# An antibody Fv against a DUF4280 protein

The target is a DUF4280 domain-containing protein from Bacteroidota, possibly a single domain of it: MPKYLTEKTILRCSCSITPGALEVTSQMFYIINGLKVATASDNKPIVNIPCFGNCMQCSPLQPCIPIPLTWEKLSTHFDVNGSKCLTQNSYIRCARGGIISILFVAQETTEEDA

The starting Fv: VH: EVQLQQSGAELVKPGASVKISCKASGYTSTNDVMNWVKQSRGKSLEWIGYIYTKNGKTNYNQRFKGKATLTVDKSSSTAYIQLNSLTSEDSAVYYCARGHYDEGNILDYWGQGTSVTVSS VL: DIVMTQTTSSLSASLGDRVTISCRASQDIKGLLNWYQQKPDGTVKLLLYYASRLQSGVPSRFSGSGSGTDYSLTISNLEPEDIATYYCQQQYSSSYTFGGGTKLEIK

Modelled complex:
Amino acid sequence: MPKYLTEKTILRCSCSITPGALEVTSQMFYIINGLKVATASDNKPIVNIPCFGNCMQCSPLQPCIPIPLTWEKLSTHFDVNGSKCLTQNSYIRCARGGIISILFVAQETTEEDA
Amino acid sequence: EVQLQQSGAELVKPGASVKISCKASGYTSTNDVMNWVKQSRGKSLEWIGYIYTKNGKTNYNQRFKGKATLTVDKSSSTAYIQLNSLTSEDSAVYYCARGHYDEGNILDYWGQGTSVTVSS
Amino acid sequence: DIVMTQTTSSLSASLGDRVTISCRASQDIKGLLNWYQQKPDGTVKLLLYYASRLQSGVPSRFSGSGSGTDYSLTISNLEPEDIATYYCQQQYSSSYTFGGGTKLEIK
């Protein structure tokens, strides 16, 4: 059962070695253990989804600045302000050819999309 | 078990080059990243760079561009650092340290270190 | 480069004590900070990663905290094997940097 994502979740891009932290700006109402819950609207480059340093296998150019598309594999049970929540299984494709996925979930609780 | 075995201590003259090896065992060289770290006597750790073992692509600390060259031999699971135009400032212990490409390159295993002494 | 500062270069404590080692980054590193232990013989091992996550095989008396620019490593119930130098390291940028180290002595 996948856990809900919050701000400070550690993301990785398949094209890069350097991880980055998710920022949440889509909402402030649902909080897990002091951390704002992430939604599908948290998909803006640099604002929500960080640069991932140098590209190591997908692109010849550096740095690996994301062009995120749409979050996939969202929560089936929970949304906030009309946006579905993100879960541990969620990922977002980058128009530059990478897949951005969850490396480490930030929330220490058992809040799960059951 | 992951083990990183580095080559032995080097005593070299100024202006020479040295090549240090780091042989990995207990895993394959498919998605690993090999980092190199310098520590001068009484000083902190200084990251030199890394090499992605899958494709040989490198990332260097700008201070070490031209000084250090990182390579890998996939067939022997051995990473190398070559240090050129040695001066007394290059006298230090050099570590290799492994990360995983898929796990954010956290330096989870370190070699024993190789002492390089540049004597005039 | 992101400068990592450990203002305490040396620290003395008694067995069983609780000690805290500080690390400050020159900019927000978003929790992408690791802690390493270097024993007197030169052996280096990872203790914690991403500020607070404990590496497998590391005793639970080690813990980490912090966010933004300010981070700390806490060791509770000091044991003789904890004599070492402790380094923080950021991986927020593509050019990794270490703190200056904090040498822990048991007295």

The site centres on target residues R12 to P19, flanked by the G53–C58 loop and a hydrophobic patch at L103 and F104. The heavy chain covers target R12, I17 and M56, while the light chain covers P19 and the patch and reaches E23. Numbering is sequential along each chain, not by an antibody scheme.

All structures and outcomes here are computed predictions, and no binding has been measured. Each design edits the incumbent, the best design so far, and is compared with it.

## CDR-L3 and the base of CDR-H3

Light-chain S94→D is predicted to strengthen binding and becomes the incumbent. The serine only grazes target T18, whereas the aspartate rests against target G53 and hydrogen-bonds to N54, probably giving CDR-L3 a polar anchor on that loop. Elsewhere, heavy-chain K57 gains a hydrogen bond to the backbone of target C58, and heavy-chain Y52 leaves target Q57.

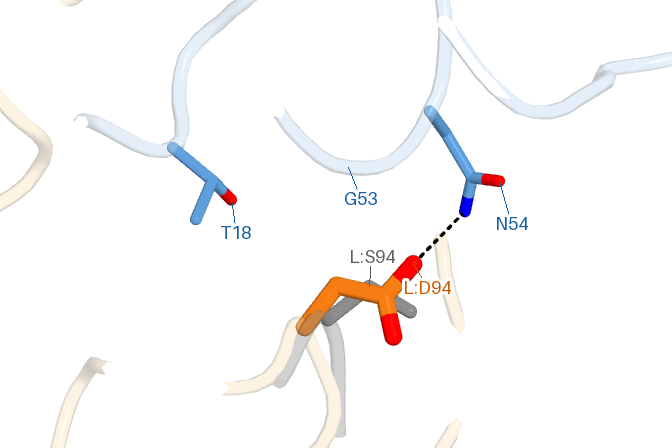
Light-chain S94→D beside target T18, G53 and N54, with the old side chain gray, the new one orange and target residues blue. In every panel, a dashed line is a polar contact in that particular model; some don't hold up in repeat predictions, and the text doesn't count them.

Heavy-chain D108→K + light-chain Q91→N + light-chain Y92→A scores above the incumbent, and all three edits are kept. Heavy-chain position 108 has no lasting target contact with either charge. Both light-chain positions still just brush target T18, with N91 now also skimming P19. These contacts do not explain the gain, and no single edit can claim it.

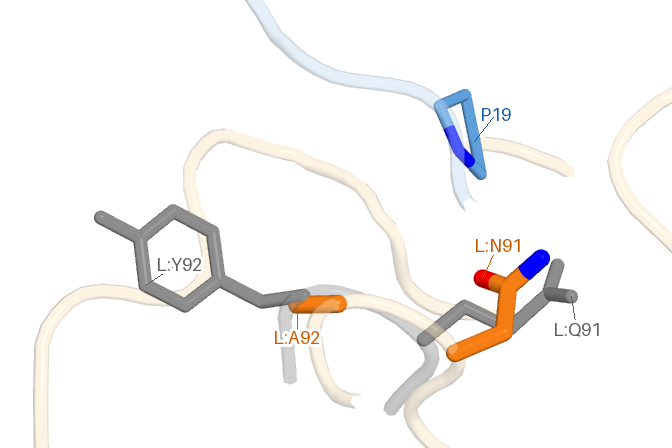
Light-chain Q91→N + Y92→A near target P19.

## CDR-H3 and its neighbours around target R12

Heavy-chain E103→P is predicted to weaken binding sharply and is dropped. Proline lies against target L103 and F104, where the glutamate hardly reaches L103, but neighbouring heavy-chain D102 loses its backbone hydrogen bond to target R12. Proline restricts the backbone and lacks an amide hydrogen, so the extra hydrophobic contact may come at the expense of the loop's shape.

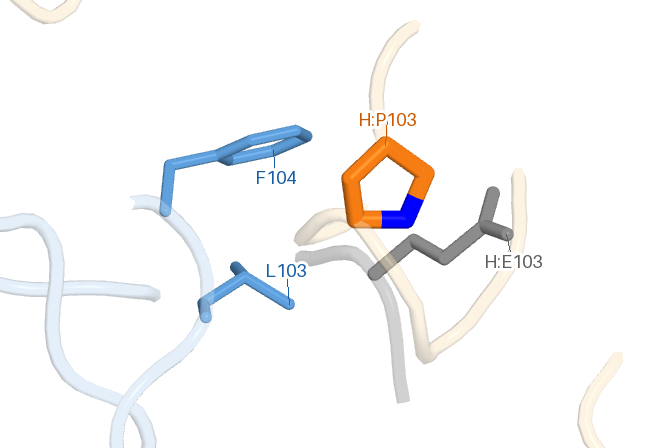
Heavy-chain E103→P with target L103 and F104.

Heavy-chain Y50→A + heavy-chain Y101→R + light-chain S52→R scores far below the incumbent. Heavy-chain Y101 lies across target S14, S16, I17 and M56 and hydrogen-bonds to the backbone of S14, C15 and S16. Arginine retains only the contacts with S14 and I17 and brings a positive charge close to target R12, while heavy-chain D102 again loses its backbone bond. In CDR-H2, alanine gives up target M56 and scarcely meets I17.

Light-chain R52 reaches the target where serine does not, forming a salt bridge with E108 and a hydrogen bond to the A106 backbone. Any benefit is hidden, probably by the heavy-chain losses, and none of the edits is kept.

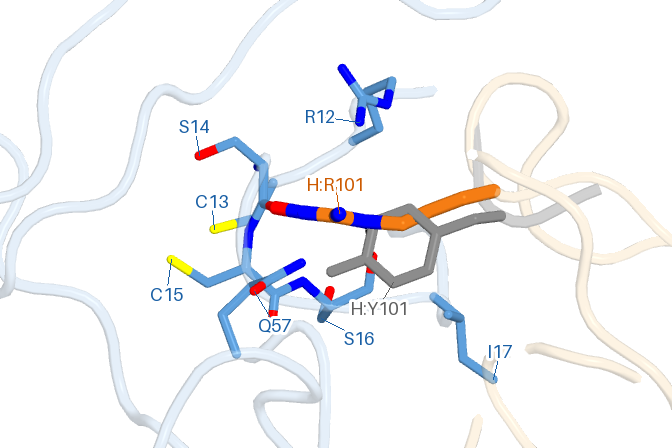
Heavy-chain Y101→R with target R12, S14 to I17 and Q57.

With heavy-chain N55→S + Y101→I, predicted binding weakens, so the incumbent stays. Serine drops the asparagine's hydrogen bond to the target M56 backbone. Isoleucine contacts target R12 and I17 but has no hydroxyl, and the tyrosine's bonds to target S14–S16 vanish. The backbone bond to target R12 also shifts from heavy-chain D102 to I101. Losing the tyrosine is a plausible cause, though the edits are not separated.

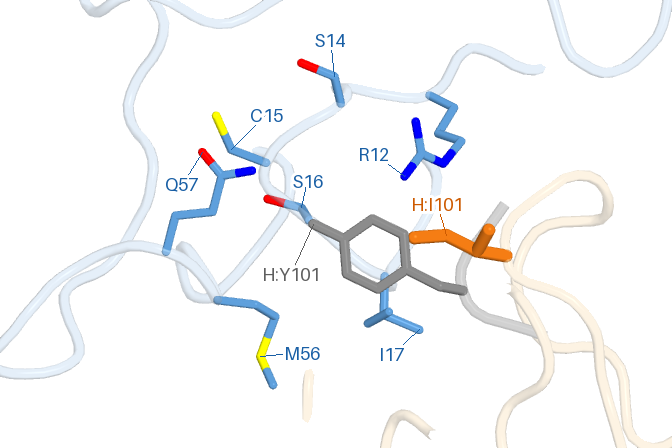
Heavy-chain Y101→I with target R12, S14 to I17, M56 and Q57.

Heavy-chain D102→N scores level with the incumbent and is not adopted. Asparagine replaces the salt bridge to target R12 with a hydrogen bond, keeping both the packing and the backbone bond. A polar group in the right place seems to matter more here than a negative charge.

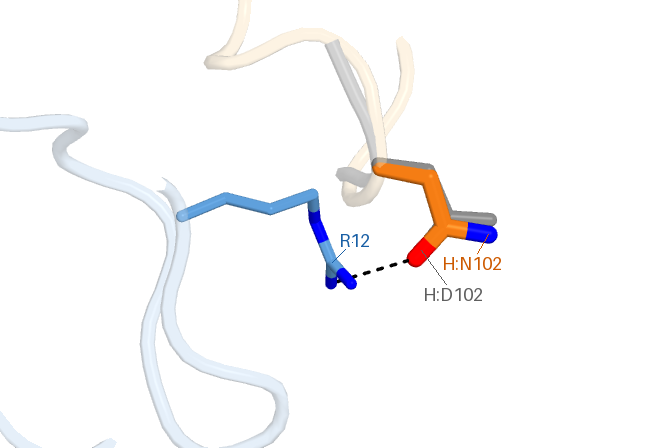
Heavy-chain D102→N facing target R12.

## CDR-L1 and the flanks of the site

Heavy-chain N55→K + light-chain L32→I is predicted to strengthen binding, making it the new incumbent. The branched isoleucine sits on target P19 and G20, where leucine sits on I10 and P19. Lysine gives up the backbone bond to target M56 and only skirts M56 and Q57, so that bond appears dispensable.

Elsewhere, light-chain R53 gains a salt bridge with target E108, and heavy-chain Y50 leaves target M56. A closer light-chain fit could account for the gain, but neither edit is tested alone.

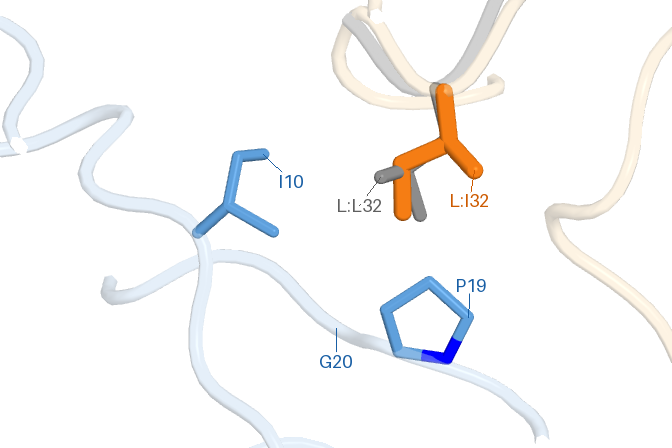
Light-chain L32→I with target I10, P19 and G20.

Heavy-chain N105→E + light-chain K30→Y + light-chain R53→V falls far below the incumbent and is discarded. Each new side chain keeps a packing partner, on target I17, A21 and F104 respectively. However, light-chain position 30 loses its salt bridge to target E23, and position 53 loses its links to target E108 and the V105 backbone. Heavy-chain D102 also loses its packing and backbone bond with target R12. Removing positive charges beside acidic residues is a likely cost, as is placing glutamate against an isoleucine.

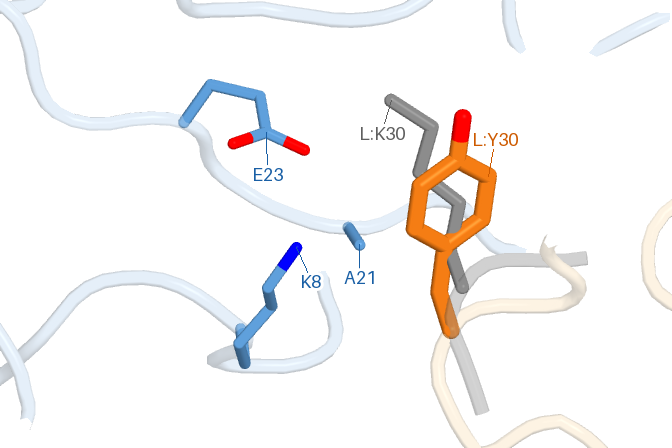
Light-chain K30→Y with target K8, A21 and E23.

## Light-chain and heavy-chain positions 50, with their surroundings

For light-chain Y50→N + D94→E, the prediction is much weaker binding, and the incumbent holds. The CDR-L2 tyrosine spans target P19, L103 and F104, while the small, polar asparagine reaches only F104. Glutamate preserves what aspartate does in the incumbent: packing against target G53 and N54, and hydrogen bonds to T18 and the N54 backbone. Suspicion therefore falls on the missing ring, although the longer acid may carry its own cost.

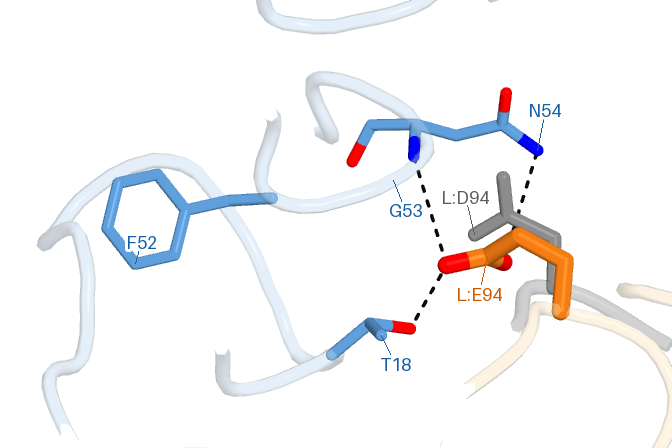
Light-chain D94→E with target T18, F52, G53 and N54.

Heavy-chain Y50→F leaves predicted binding essentially unchanged and is not carried forward. Phenylalanine stays on target I17 and also meets M56, while light-chain R53 loses its salt bridge to target E108. The hydroxyl appears unnecessary against these hydrophobic partners.

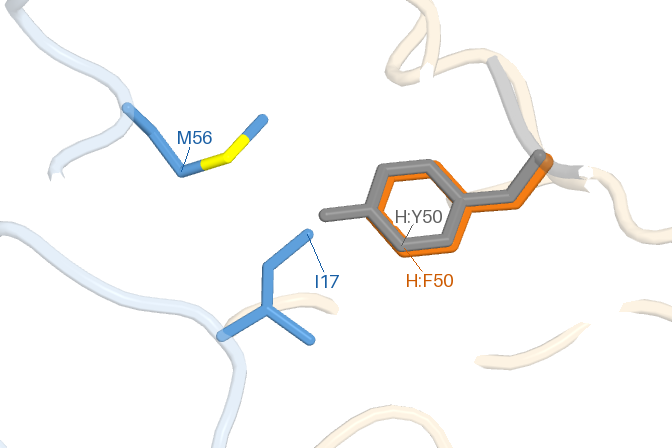
Heavy-chain Y50→F with target I17 and M56.

## CDR-L3 against target T18

The reversion light-chain D94→S scores far below the incumbent, so aspartate stays. Serine makes only glancing contact with target T18 and N54, losing the hydrogen bonds and the packing against G53 and N54. This single edit isolates the position and suggests that its side chain must be able to bridge the two target loops.

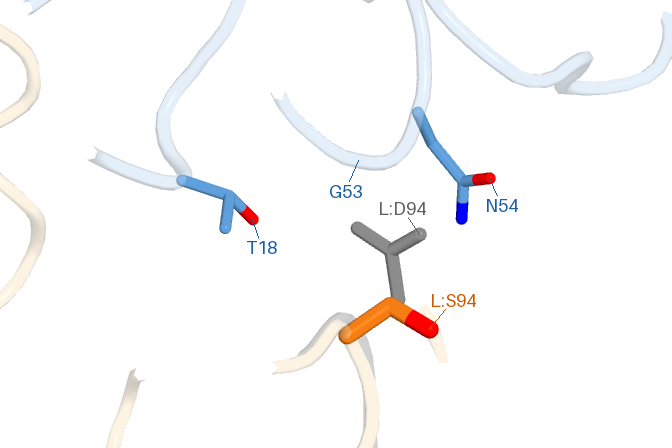
Light-chain D94→S with target T18, G53 and N54.

Light-chain S93→I is predicted to weaken binding and is set aside. Both side chains merely graze target T18, and elsewhere light-chain I32 gains target I10 and light-chain D94 gains a hydrogen bond to target N54. The contacts leave the decline unexplained.

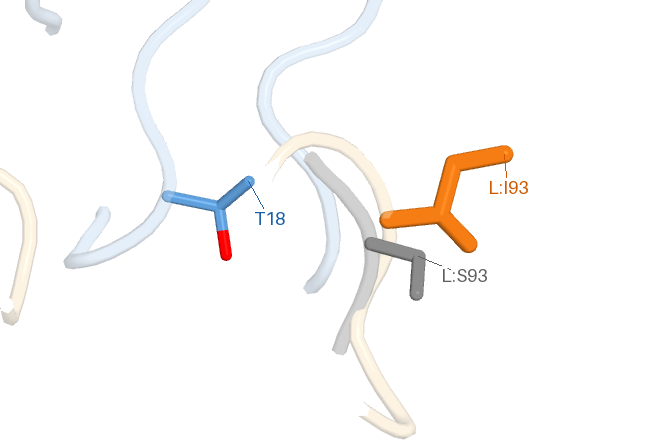
Light-chain S93→I near target T18.

## The heavy chain around target I17 and M56

Heavy-chain Y52→F scores about the same as the incumbent, which is retained. Either ring rests on target M56, consistent with a contact that depends on the aromatic surface and has little use for the hydroxyl.

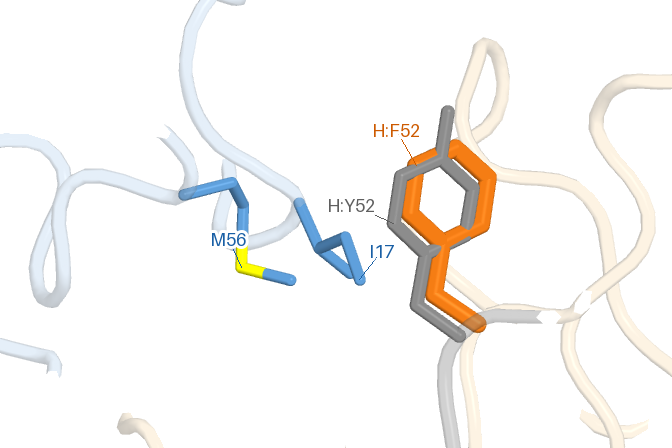
Heavy-chain Y52→F with target I17 and M56.

Heavy-chain Y50→I lands below the incumbent and is dropped. Isoleucine still touches target I17, but heavy-chain K57 loses its bond to the target C58 backbone, while heavy-chain Y52, K55 and Y101 pick up contacts with target Q57. Since phenylalanine is tolerated and isoleucine is not, a broad, flat ring may help hold the neighbouring residues in place.

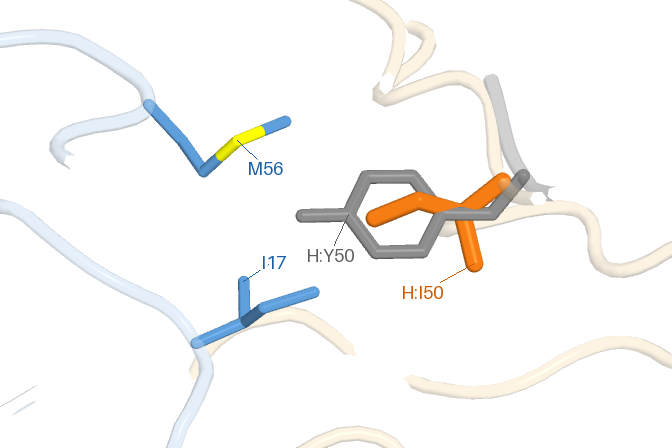
Heavy-chain Y50→I with target I17 and M56.

Heavy-chain K57→L + Y101→L is predicted to weaken binding, and neither edit is kept. Both leucines contact target M56, and heavy-chain L101 also meets target R12 and I17. Neither side chain can hydrogen-bond, so the lysine's bonds to the backbone of target M56 and C58 disappear, along with the tyrosine's to S14–S16. Heavy-chain D102 also loses its hold on target R12, whose backbone-bond partner becomes heavy-chain L101. Hydrophobic packing seems a poor substitute for these polar contacts.

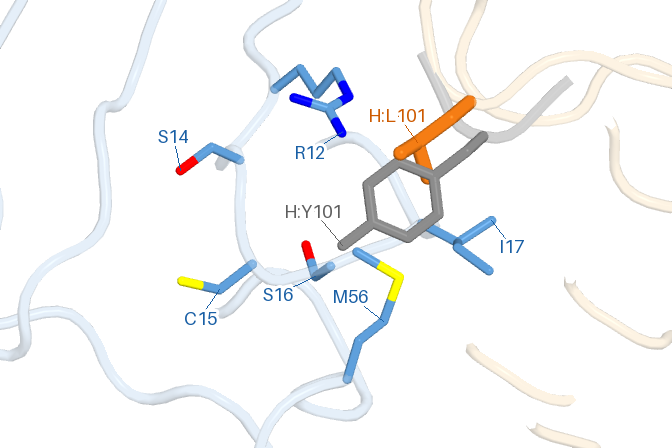
Heavy-chain Y101→L with target R12, S14 to I17 and M56.

## The overall best design

The best design combines heavy-chain N55→K + D108→K with light-chain L32→I + Q91→N + Y92→A + S94→D. It scores far above the start, and its interface is predicted with confidence.

Its sequence: VH: EVQLQQSGAELVKPGASVKISCKASGYTSTNDVMNWVKQSRGKSLEWIGYIYTKKGKTNYNQRFKGKATLTVDKSSSTAYIQLNSLTSEDSAVYYCARGHYDEGNILKYWGQGTSVTVSS VL: DIVMTQTTSSLSASLGDRVTISCRASQDIKGILNWYQQKPDGTVKLLLYYASRLQSGVPSRFSGSGSGTDYSLTISNLEPEDIATYYCQQNASDSYTFGGGTKLEIK

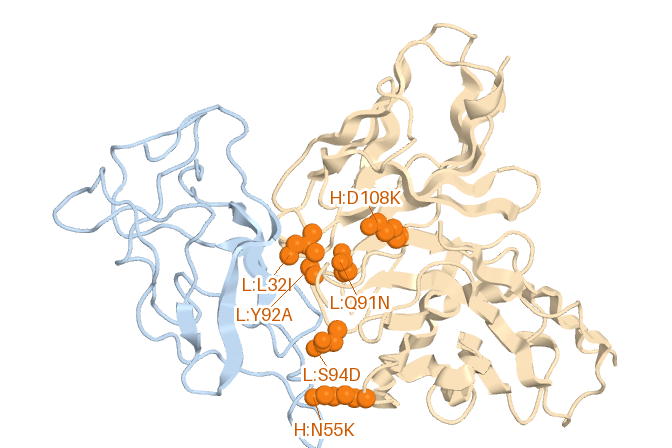
The final complex, with the target pale blue, the binder pale orange and side chains that differ from the start as orange spheres.

## What the target wants

The predictions most clearly favor aspartate at light-chain 94, bridging target T18 and the G53–N54 loop. They also favor tyrosine at heavy-chain 101, combining packing with hydrogen bonds to the target S14–S16 backbone. Every design replacing it scores lower, though each carries other edits. At heavy-chain 102, either aspartate or asparagine suits target R12.

Tyrosine or phenylalanine serves at heavy-chain 50 and 52, over target I17 and M56. Combined edits give less direct support for light-chain Y50 on the target's hydrophobic patch, light-chain I32 on target P19 and G20, and heavy-chain K57 against the backbone of target M56 and C58. The same holds for light-chain K30 and R53 facing the target's acidic flanks.

The predictions argue against serine at light-chain 94, isoleucine at light-chain 93 or heavy-chain 50, and proline at heavy-chain 103. They also caution against disturbing the backbone bond from heavy-chain 102 to target R12, since every design that loses it scores lower, even when it gains contacts elsewhere.